The target was interleukin-18-binding protein from a snake (Serpentes): MPPSAPDARTLTGCLLLVLLSVSPSIQAPAAKEESQITSLLQPQPSIGQKVQVSCVGRTVHPESGIMYWLANGTFVDQLYPNGTVKEEATEEKGSKLTRKLIFSPLMAQHLRTRFDCFITDPSGVFQKTIQWDRSNPKSCKS

The starting design was a 66-residue minibinder: MKLFLFKAKTSSKQGKIVLAKVFKMILKQKNVSHFSKEFLEEVLNQGKKVLPKKKIKEFEELLKSN

The two are predicted to dock like this:
């Protein structure tokens, strides 16, 4: 069912949000042509527990994207040689890269340490930093 | 595009693996302008500690030709 021409009754505020929120079933693909780290998937941090943070990203250069974690600018196995913080192998599915950082267990000192996930590929260096309080509620639309 | 200064020490097993991969990737490029000179120099400096001298020479030649 093709939509009519644009409605002449332009509305301010909420209607624009509704149009964006209720997108048609078919919409322009969200094609990302840039390498980037898409998200850090992390549970609510619990000191004393095993915690896993998943870095998820995309490289526009399959086979040439290198994903890794640094802790205070140092490789994780160098700063934590006993393995209390460690990385798992990078999972590569086409342009998608995933790499987990494992805290066994998460300690208070880790909350004061900067952990960065990186992708390095021919287009540059891309990073995201763990935000330990980022499990807070998302924006709500009332 | 965000370029970041790479300062990681690479004496660890993981550091060596990542450095080798980054080195190989850069060596395949015809144009390295997406990387800062400081980044490229740090990759080279770290590589000298852990990579074969043949690869170091190749990297140095790449930097001279760019």
């Amino acid at each position: 069912m093709p939509p009519s021409a644009p409605d002449a009754r332009t509305l301010t505020g909420c209607l624009l949000l509704v149009l964006l929120s209720v997108s048609p079933s078919i919409q322009a693909p969200a094609a990302k042509e840039e390498s980037q780290i898409t998200s850090l998937l992390q549970p609510q941090p619990s000191i004393g527990q095993k915690v896993q943070v998943s870095c998820v990203g995309r490289t526009v250069h399959p086979e040439s994207g290198i994903m890794y974690w640094l802790a205070n600018g140092t490789f994780v196995d160098q700063l934590y040689p006993n393995g209390t913080v460690k990385e798992e192998a990078t999972e590569e599915k086409g342009s998608k890269l995933t790499r987990k950082l494992i805290f066994s267990p998460l300690m208070a000192q880790h909350l004061r340490t900067r952990f960065d996930c990186f992708i390095t590929d021919p287009s540059g260096v891309f990073q995201k930093t763990i935000q330990w309080d980022r499990s807070n509620p998302k924006s709500c639309k009332s | 595009m965000k370029l970041f200064l790479f300062k990681a020490k690479t004496s660890s097993k993981q550091g060596k693996i990542v450095l080798a991969k980054v080195f190989k990737m850069i060596l395949k490029q015809k144009n390295v302008s997406h990387f800062s000179k400081e980044f490229l120099e740090e990759v080279l400096n770290q590589g000298k500690k852990v990579l074969p001298k043949k690869k170091i020479k190749e990297f140095e030649e790449l930097l001279k030709s760019n």

The site lay across target strands and loops, with a hydrophobic surface formed by Ile66, Tyr68 and Phe75. It was flanked by the polar Asp77 and Gln78 and by the stretch from Thr120 to Val125. The binder covered it mainly with its first helix and the adjoining loops. All structures and outcomes described here were model predictions, and none came from experiment. Each design was compared with the baseline, the best design up to that point, beginning with the starting sequence.

## Design 1: Met1Thr

Binder Met1 had no stable contact with the target. For predicted binding, Met1Thr was inconsequential. Threonine made no lasting contact either, which probably explained the tolerance.

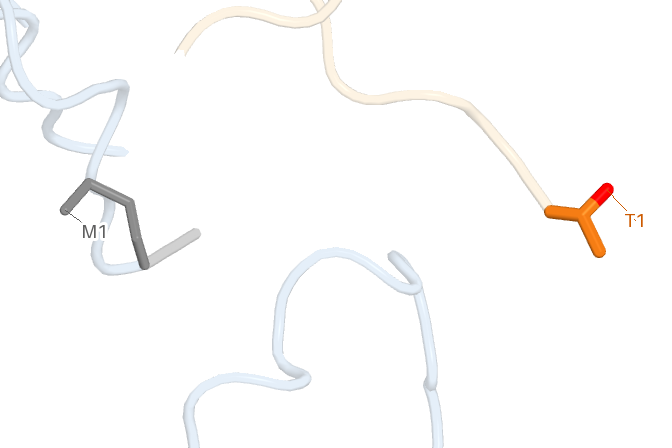
Met1Thr, with the old binder laid onto the new pose, the old side chain gray and the new one orange; target residues, blue in other close-ups, were too distant to draw. Throughout, dashed lines are the polar contacts of just the one model drawn; some don't hold up in repeat predictions, and the text doesn't count them.

## Design 2: Ser11Gln, Gly15Trp, Lys21Val

Binder Ser11 grazed target Gln78, while in the first helix Gly15 brushed target Phe75 and Asp77, and Lys21 rested against target Ile66. In terms of modelled binding, the trio was a large step backward. No reliable pose emerged. Tryptophan may have been too bulky for a glycine site, but its effect was not isolated.

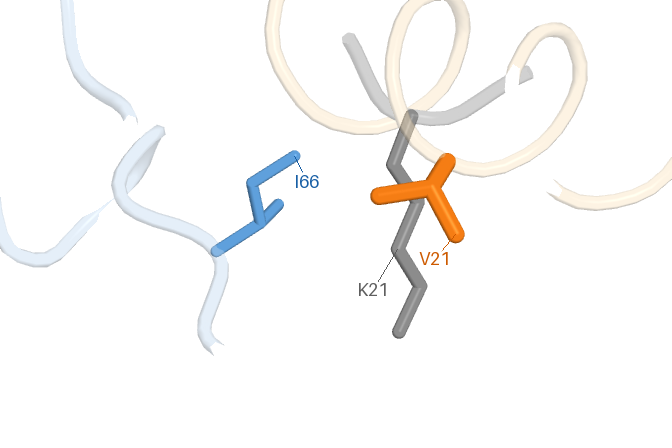
Lys21Val beside target Ile66.

## Design 3: Lys30Arg

Lys30, in a binder loop, did not steadily touch the target. Lys30Arg was predicted to be binding-neutral. Arginine kept the charge and also stayed free, and contacts lost by binder Phe6 and Val22 carried no evident cost.

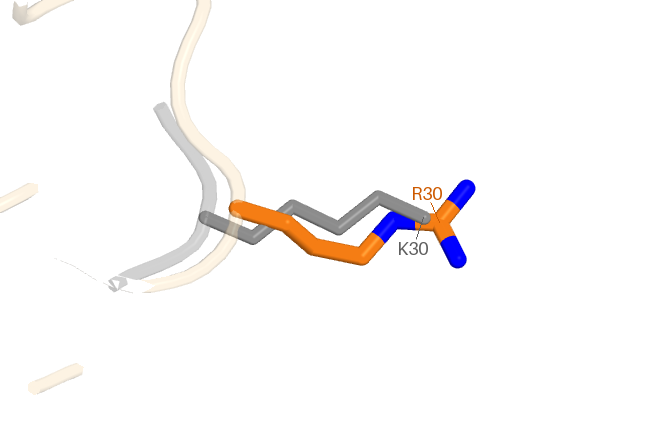
Lys30Arg, with no target residue near enough to draw.

## Design 4: Val18Met

Val18, on the binder's first helix, sat against target Tyr68 and Phe75. For computed binding, Val18Met was harmful. Methionine reached both rings, although binder Ala8 lost target Phe75 and binder His34 gained a hydrogen bond to the backbone of target Pro122. Compact valine may have fitted this aromatic surface better than a long, flexible chain.

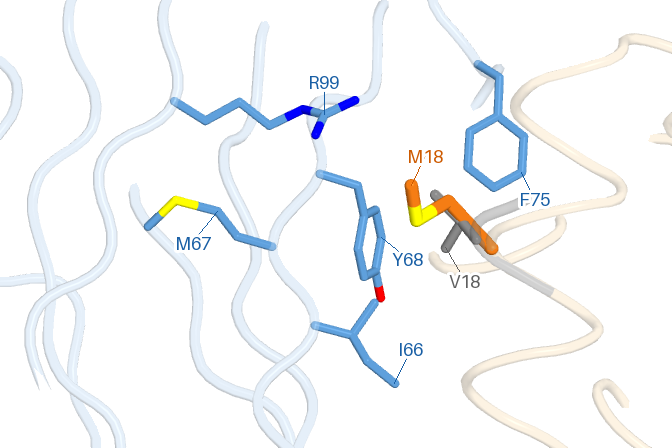
Val18Met among target Ile66, Met67, Tyr68, Phe75 and Arg99.

## Design 5: Leu3Tyr, Lys9Ile, Met25Phe

Binder loop residues Leu3 and Lys9 only skimmed the target, whereas helical Met25 lay against target Ile66, Thr120, Asp121 and Pro122. In predicted binding, these changes fell far behind the baseline. The binder could not be placed with confidence. A rigid ring at position 25 perhaps fitted poorly, though the other changes could have contributed.

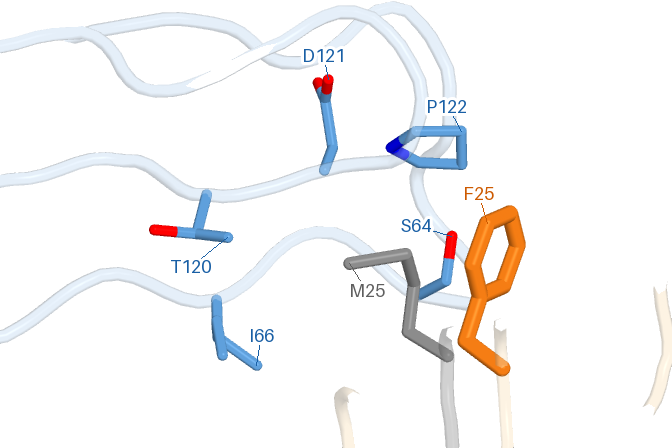
Met25Phe near target Ser64, Ile66, Thr120, Asp121 and Pro122.

## Design 6: Thr10Ser

Binder loop residue Thr10 lightly touched target Phe75 and Gln78. Thr10Ser neither helped nor hindered modelled binding. Serine made no stable contact, suggesting that threonine's methyl group had contributed little.

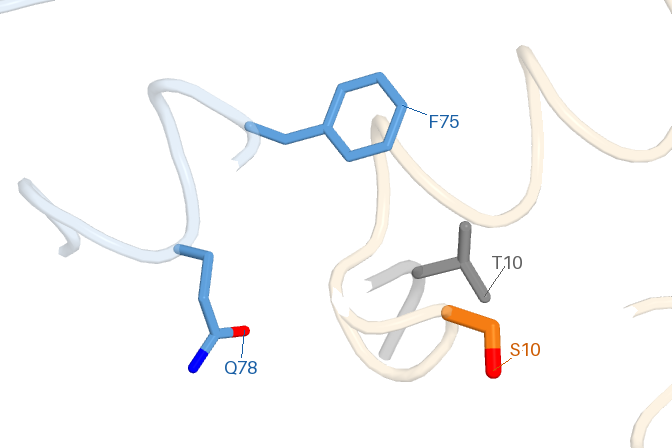
Thr10Ser near target Phe75 and Gln78.

## Design 7: Phe4Tyr, Ser12Asp, Lys21Leu

Binder Phe4 lay on target Phe118, Val125 and Gln127, Ser12 hydrogen-bonded to target Asp77, and Lys21 met target Ile66. For predicted binding, the combination was very harmful. It gave no dependable pose. Repulsion between the new aspartate and target Asp77 was one plausible cause, inseparable here from the other changes.

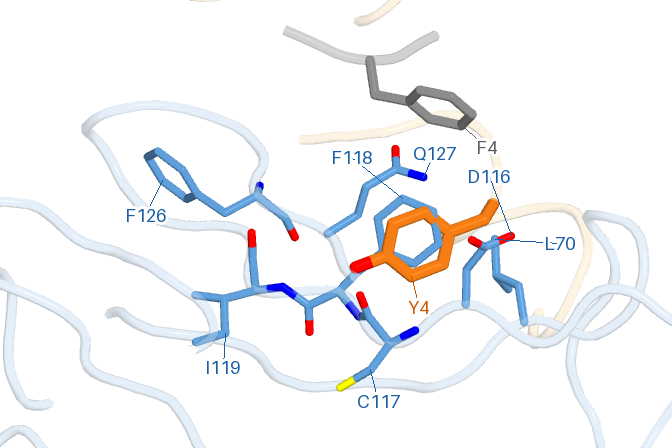
Phe4Tyr laid onto the earlier pose, near target residues including Leu70, Phe118 and Gln127.

## Design 8: Ser11Arg

Binder Ser11 made only glancing contact with target Gln78. In terms of computed binding, Ser11Arg was neither a gain nor a loss. Arginine found no steady partner, which may explain the indifference. Elsewhere, binder Phe6 lost its contacts and His34 gained a hydrogen bond to the target backbone.

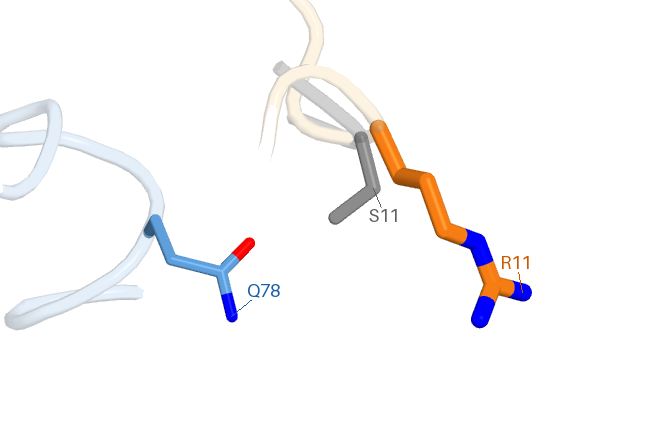
Ser11Arg beside target Gln78.

## Design 9: Lys2Met, Phe6Val, Val18Ala

Binder Lys2 brushed target Val125 and Phe126, while binder Phe6 and Val18 both leaned on target Tyr68 and Phe75. Together, the changes were predicted to hinder binding severely. The pose became uncertain, possibly because shrinking two side chains left the target's aromatic patch poorly covered.

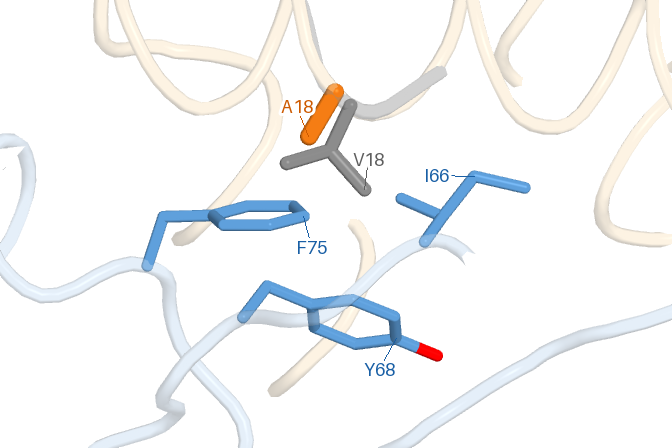
Val18Ala laid onto the earlier pose, with target Ile66, Tyr68 and Phe75.

## Design 10: Phe4Leu, Lys21Val, His34Val

Binder Phe4 contacted the target around Phe118, Lys21 met target Ile66, and loop residue His34 touched target Ser123. For modelled binding, this set was highly damaging. With no trustworthy pose, contacts could not explain the loss, although three separate parts of the interface had been altered.

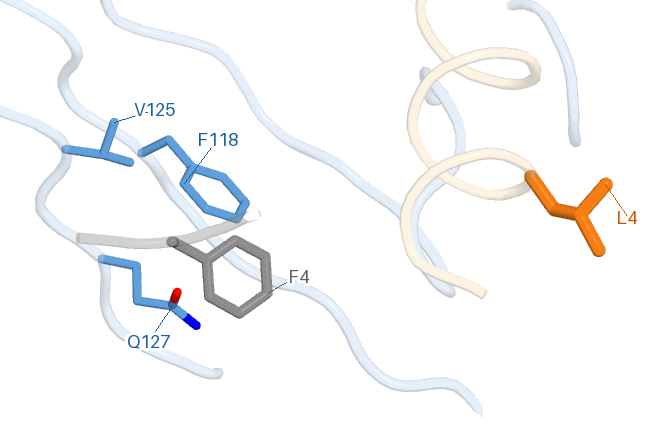
Phe4Leu laid onto the earlier pose, with target Phe118, Val125 and Gln127.

## Design 11: Lys9Thr, Gln14Arg, Val18Met

Binder Lys9 skimmed target Gly73, Phe75 and Gln78, Gln14 made a backbone hydrogen bond to target Asp77, and Val18 occupied the aromatic patch. In predicted binding, the design was a major step down. No convincing pose remained. Val18Met alone had cost less, so the other changes probably added to the damage.

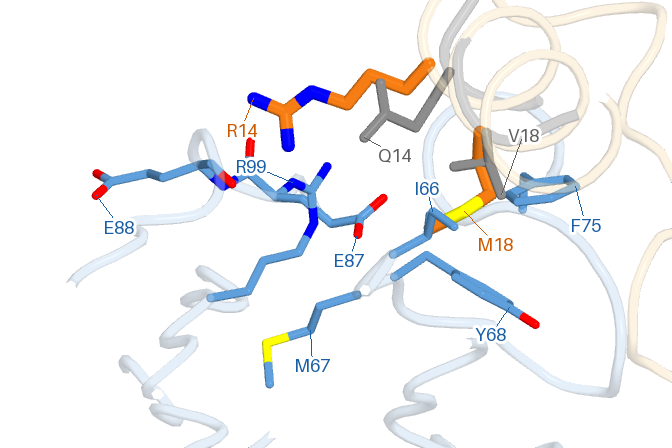
Gln14Arg and Val18Met laid onto the earlier pose, near target residues including Tyr68, Phe75 and Glu87.

## Design 12: Phe6Val

Binder loop residue Phe6 rested on target Tyr68 and Phe75. Phe6Val was computed to be binding-neutral. Valine held neither contact, so the ring appeared dispensable, and this change alone could not account for design 9.

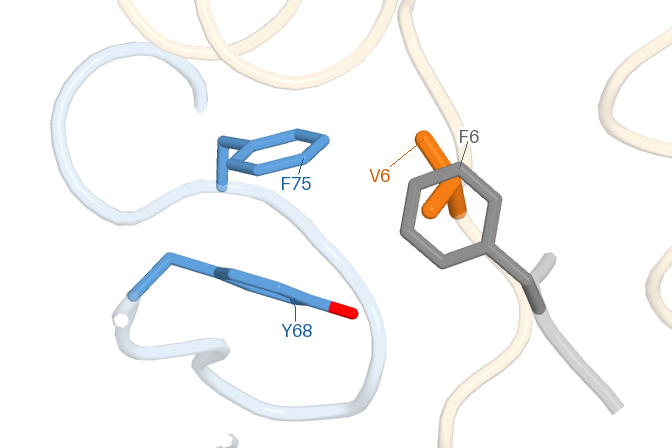
Phe6Val near target Tyr68 and Phe75.

## Design 13: Lys7His, Val18Lys, Gln29Met

Binder Lys7 grazed target Gly73, Val18 covered target Tyr68 and Phe75, and Gln29 touched target Pro122. For predicted binding, these changes were strongly detrimental. The binder had no reliable placement. Burying a charge at position 18 was a likely liability, though it was not tested alone.

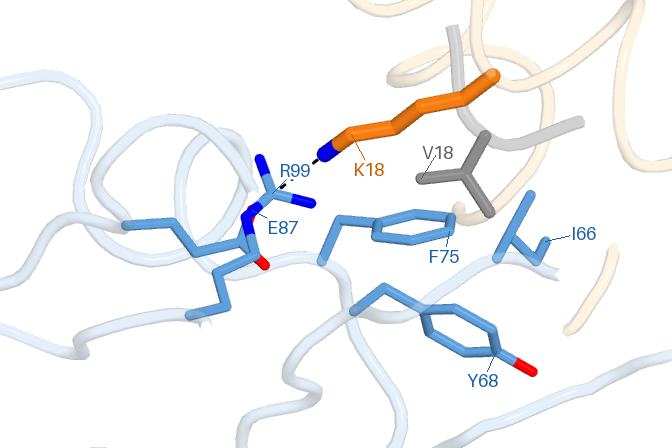
Val18Lys among target Ile66, Tyr68, Phe75, Glu87 and Arg99.

## Design 14: His34Lys

His34, in the loop after the binder's first helix, lay against target Ser123. In terms of predicted binding, His34Lys was an improvement over the baseline. Lysine kept that contact, while binder Phe6 lost target Phe75, so the contacts did not explain the gain. This design replaced the starting sequence as the baseline.

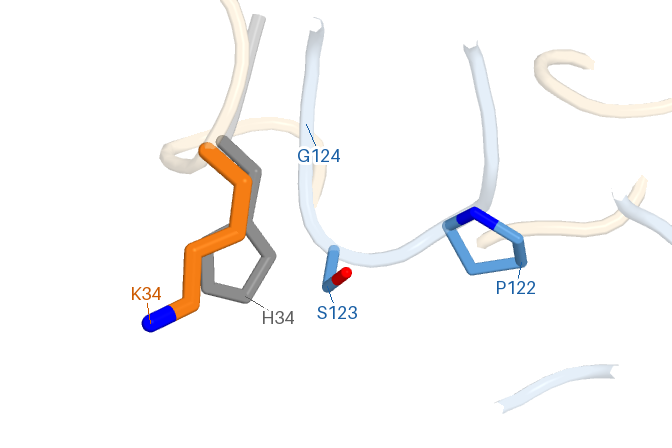
His34Lys beside target Pro122, Ser123 and Gly124.

## Design 15: Ser11Lys

In the new baseline, binder Ser11 still only brushed target Gln78. Ser11Lys left modelled binding about the same and was not retained. Lysine touched that glutamine just as lightly, suggesting, as arginine had, that positive charge alone offered little here.

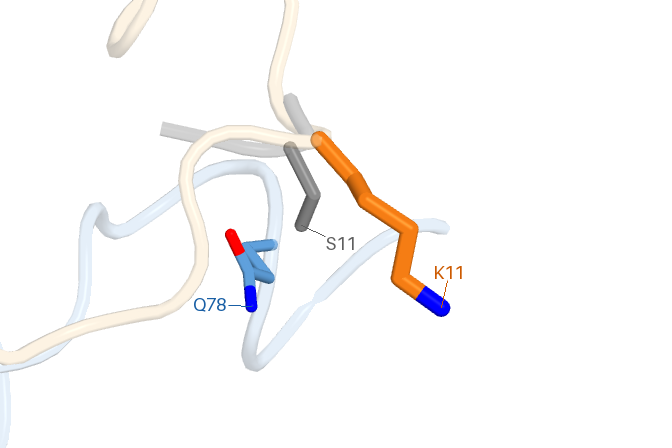
Ser11Lys beside target Gln78.

## Design 16: Thr10Val, Ser11Lys, Ile17Lys

Binder Thr10 and Ser11 grazed target Phe75 and Gln78, respectively, and helical Ile17 had no stable target contact. For predicted binding, the combination was beneficial, and it became the baseline, with Lys34 retained. Val10 now nestled against target Phe75, and Lys11 lay along target Gln78, making a backbone hydrogen bond to it. Binder Lys7 gained a backbone-to-backbone hydrogen bond with target Gly73, although binder Ala8 lost target Phe75 and Lys13 its bond to target Asp77.

Replacing threonine's hydroxyl with a methyl may have favored the aromatic ring and settled the loop. Ser11Lys alone had been neutral, however, and neither other change was isolated, so the credit belonged to the set.

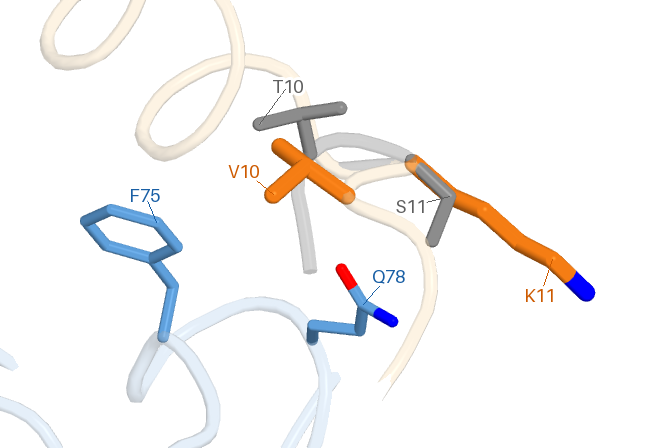
Thr10Val and Ser11Lys with target Phe75 and Gln78.

## Design 17: Lys2His

Binder Lys2 now lightly touched target Arg114 and Gln127. In computed binding, Lys2His was neither an advance nor a setback, and the baseline stood. Histidine made no lasting contact, consistent with a peripheral position.

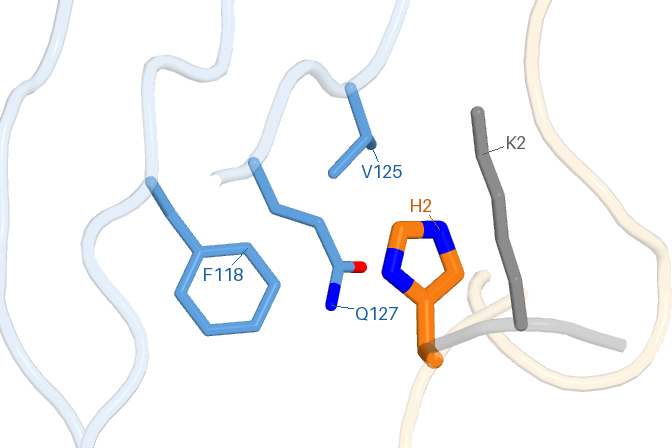
Lys2His, with the old binder laid onto the new pose, near target Phe118, Val125 and Gln127.

## The final design and the target's preferences

The best design carried Thr10Val, Ser11Lys, Ile17Lys and His34Lys: MKLFLFKAKVKSKQGKKVLAKVFKMILKQKNVSKFSKEFLEEVLNQGKKVLPKKKIKEFEELLKSN

Its predicted binding was far better than that of the starting design, and its interface was modelled with confidence.

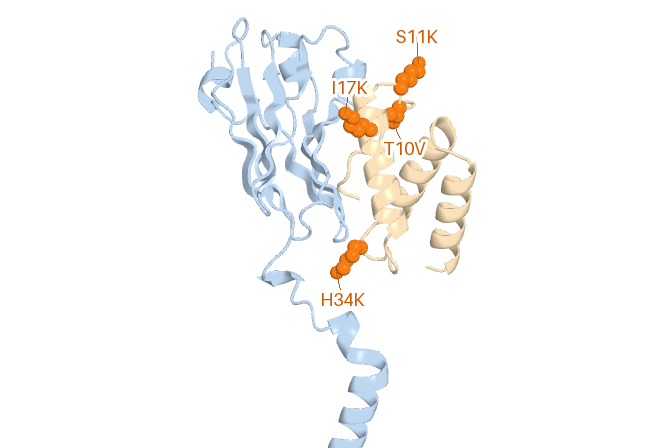
The final complex, with the target pale blue, the binder pale orange and the changed side chains as orange spheres.

The predictions favored a hydrophobic helix face, with binder Val18 on target Tyr68 and Phe75, Val22 on target Ile66 and Thr120, and Met25 along target Thr120 to Pro122. Binder Phe35 and Phe39 extended this cover to target Val125. Of these positions, only 18 was changed alone, and there compact valine was preferred to methionine.

Around this core, the models favored binder Lys34 beside target Ser123, and Val10 on target Phe75 in company with Lys11 and Lys17. The binder's backbone made hydrogen bonds to target Gly73, Asp77 and Gln78, and its small, polar Ser12 also bonded to target Asp77. Binder positions 1, 2, 6 and 30 tolerated the single changes tried. The predictions argued against lengthening binder residue 18 and, less surely because changes came in groups, against shrinking or charging it, placing an acid at 12, adding large rings at 15 or 25, or replacing Phe4 or Lys21.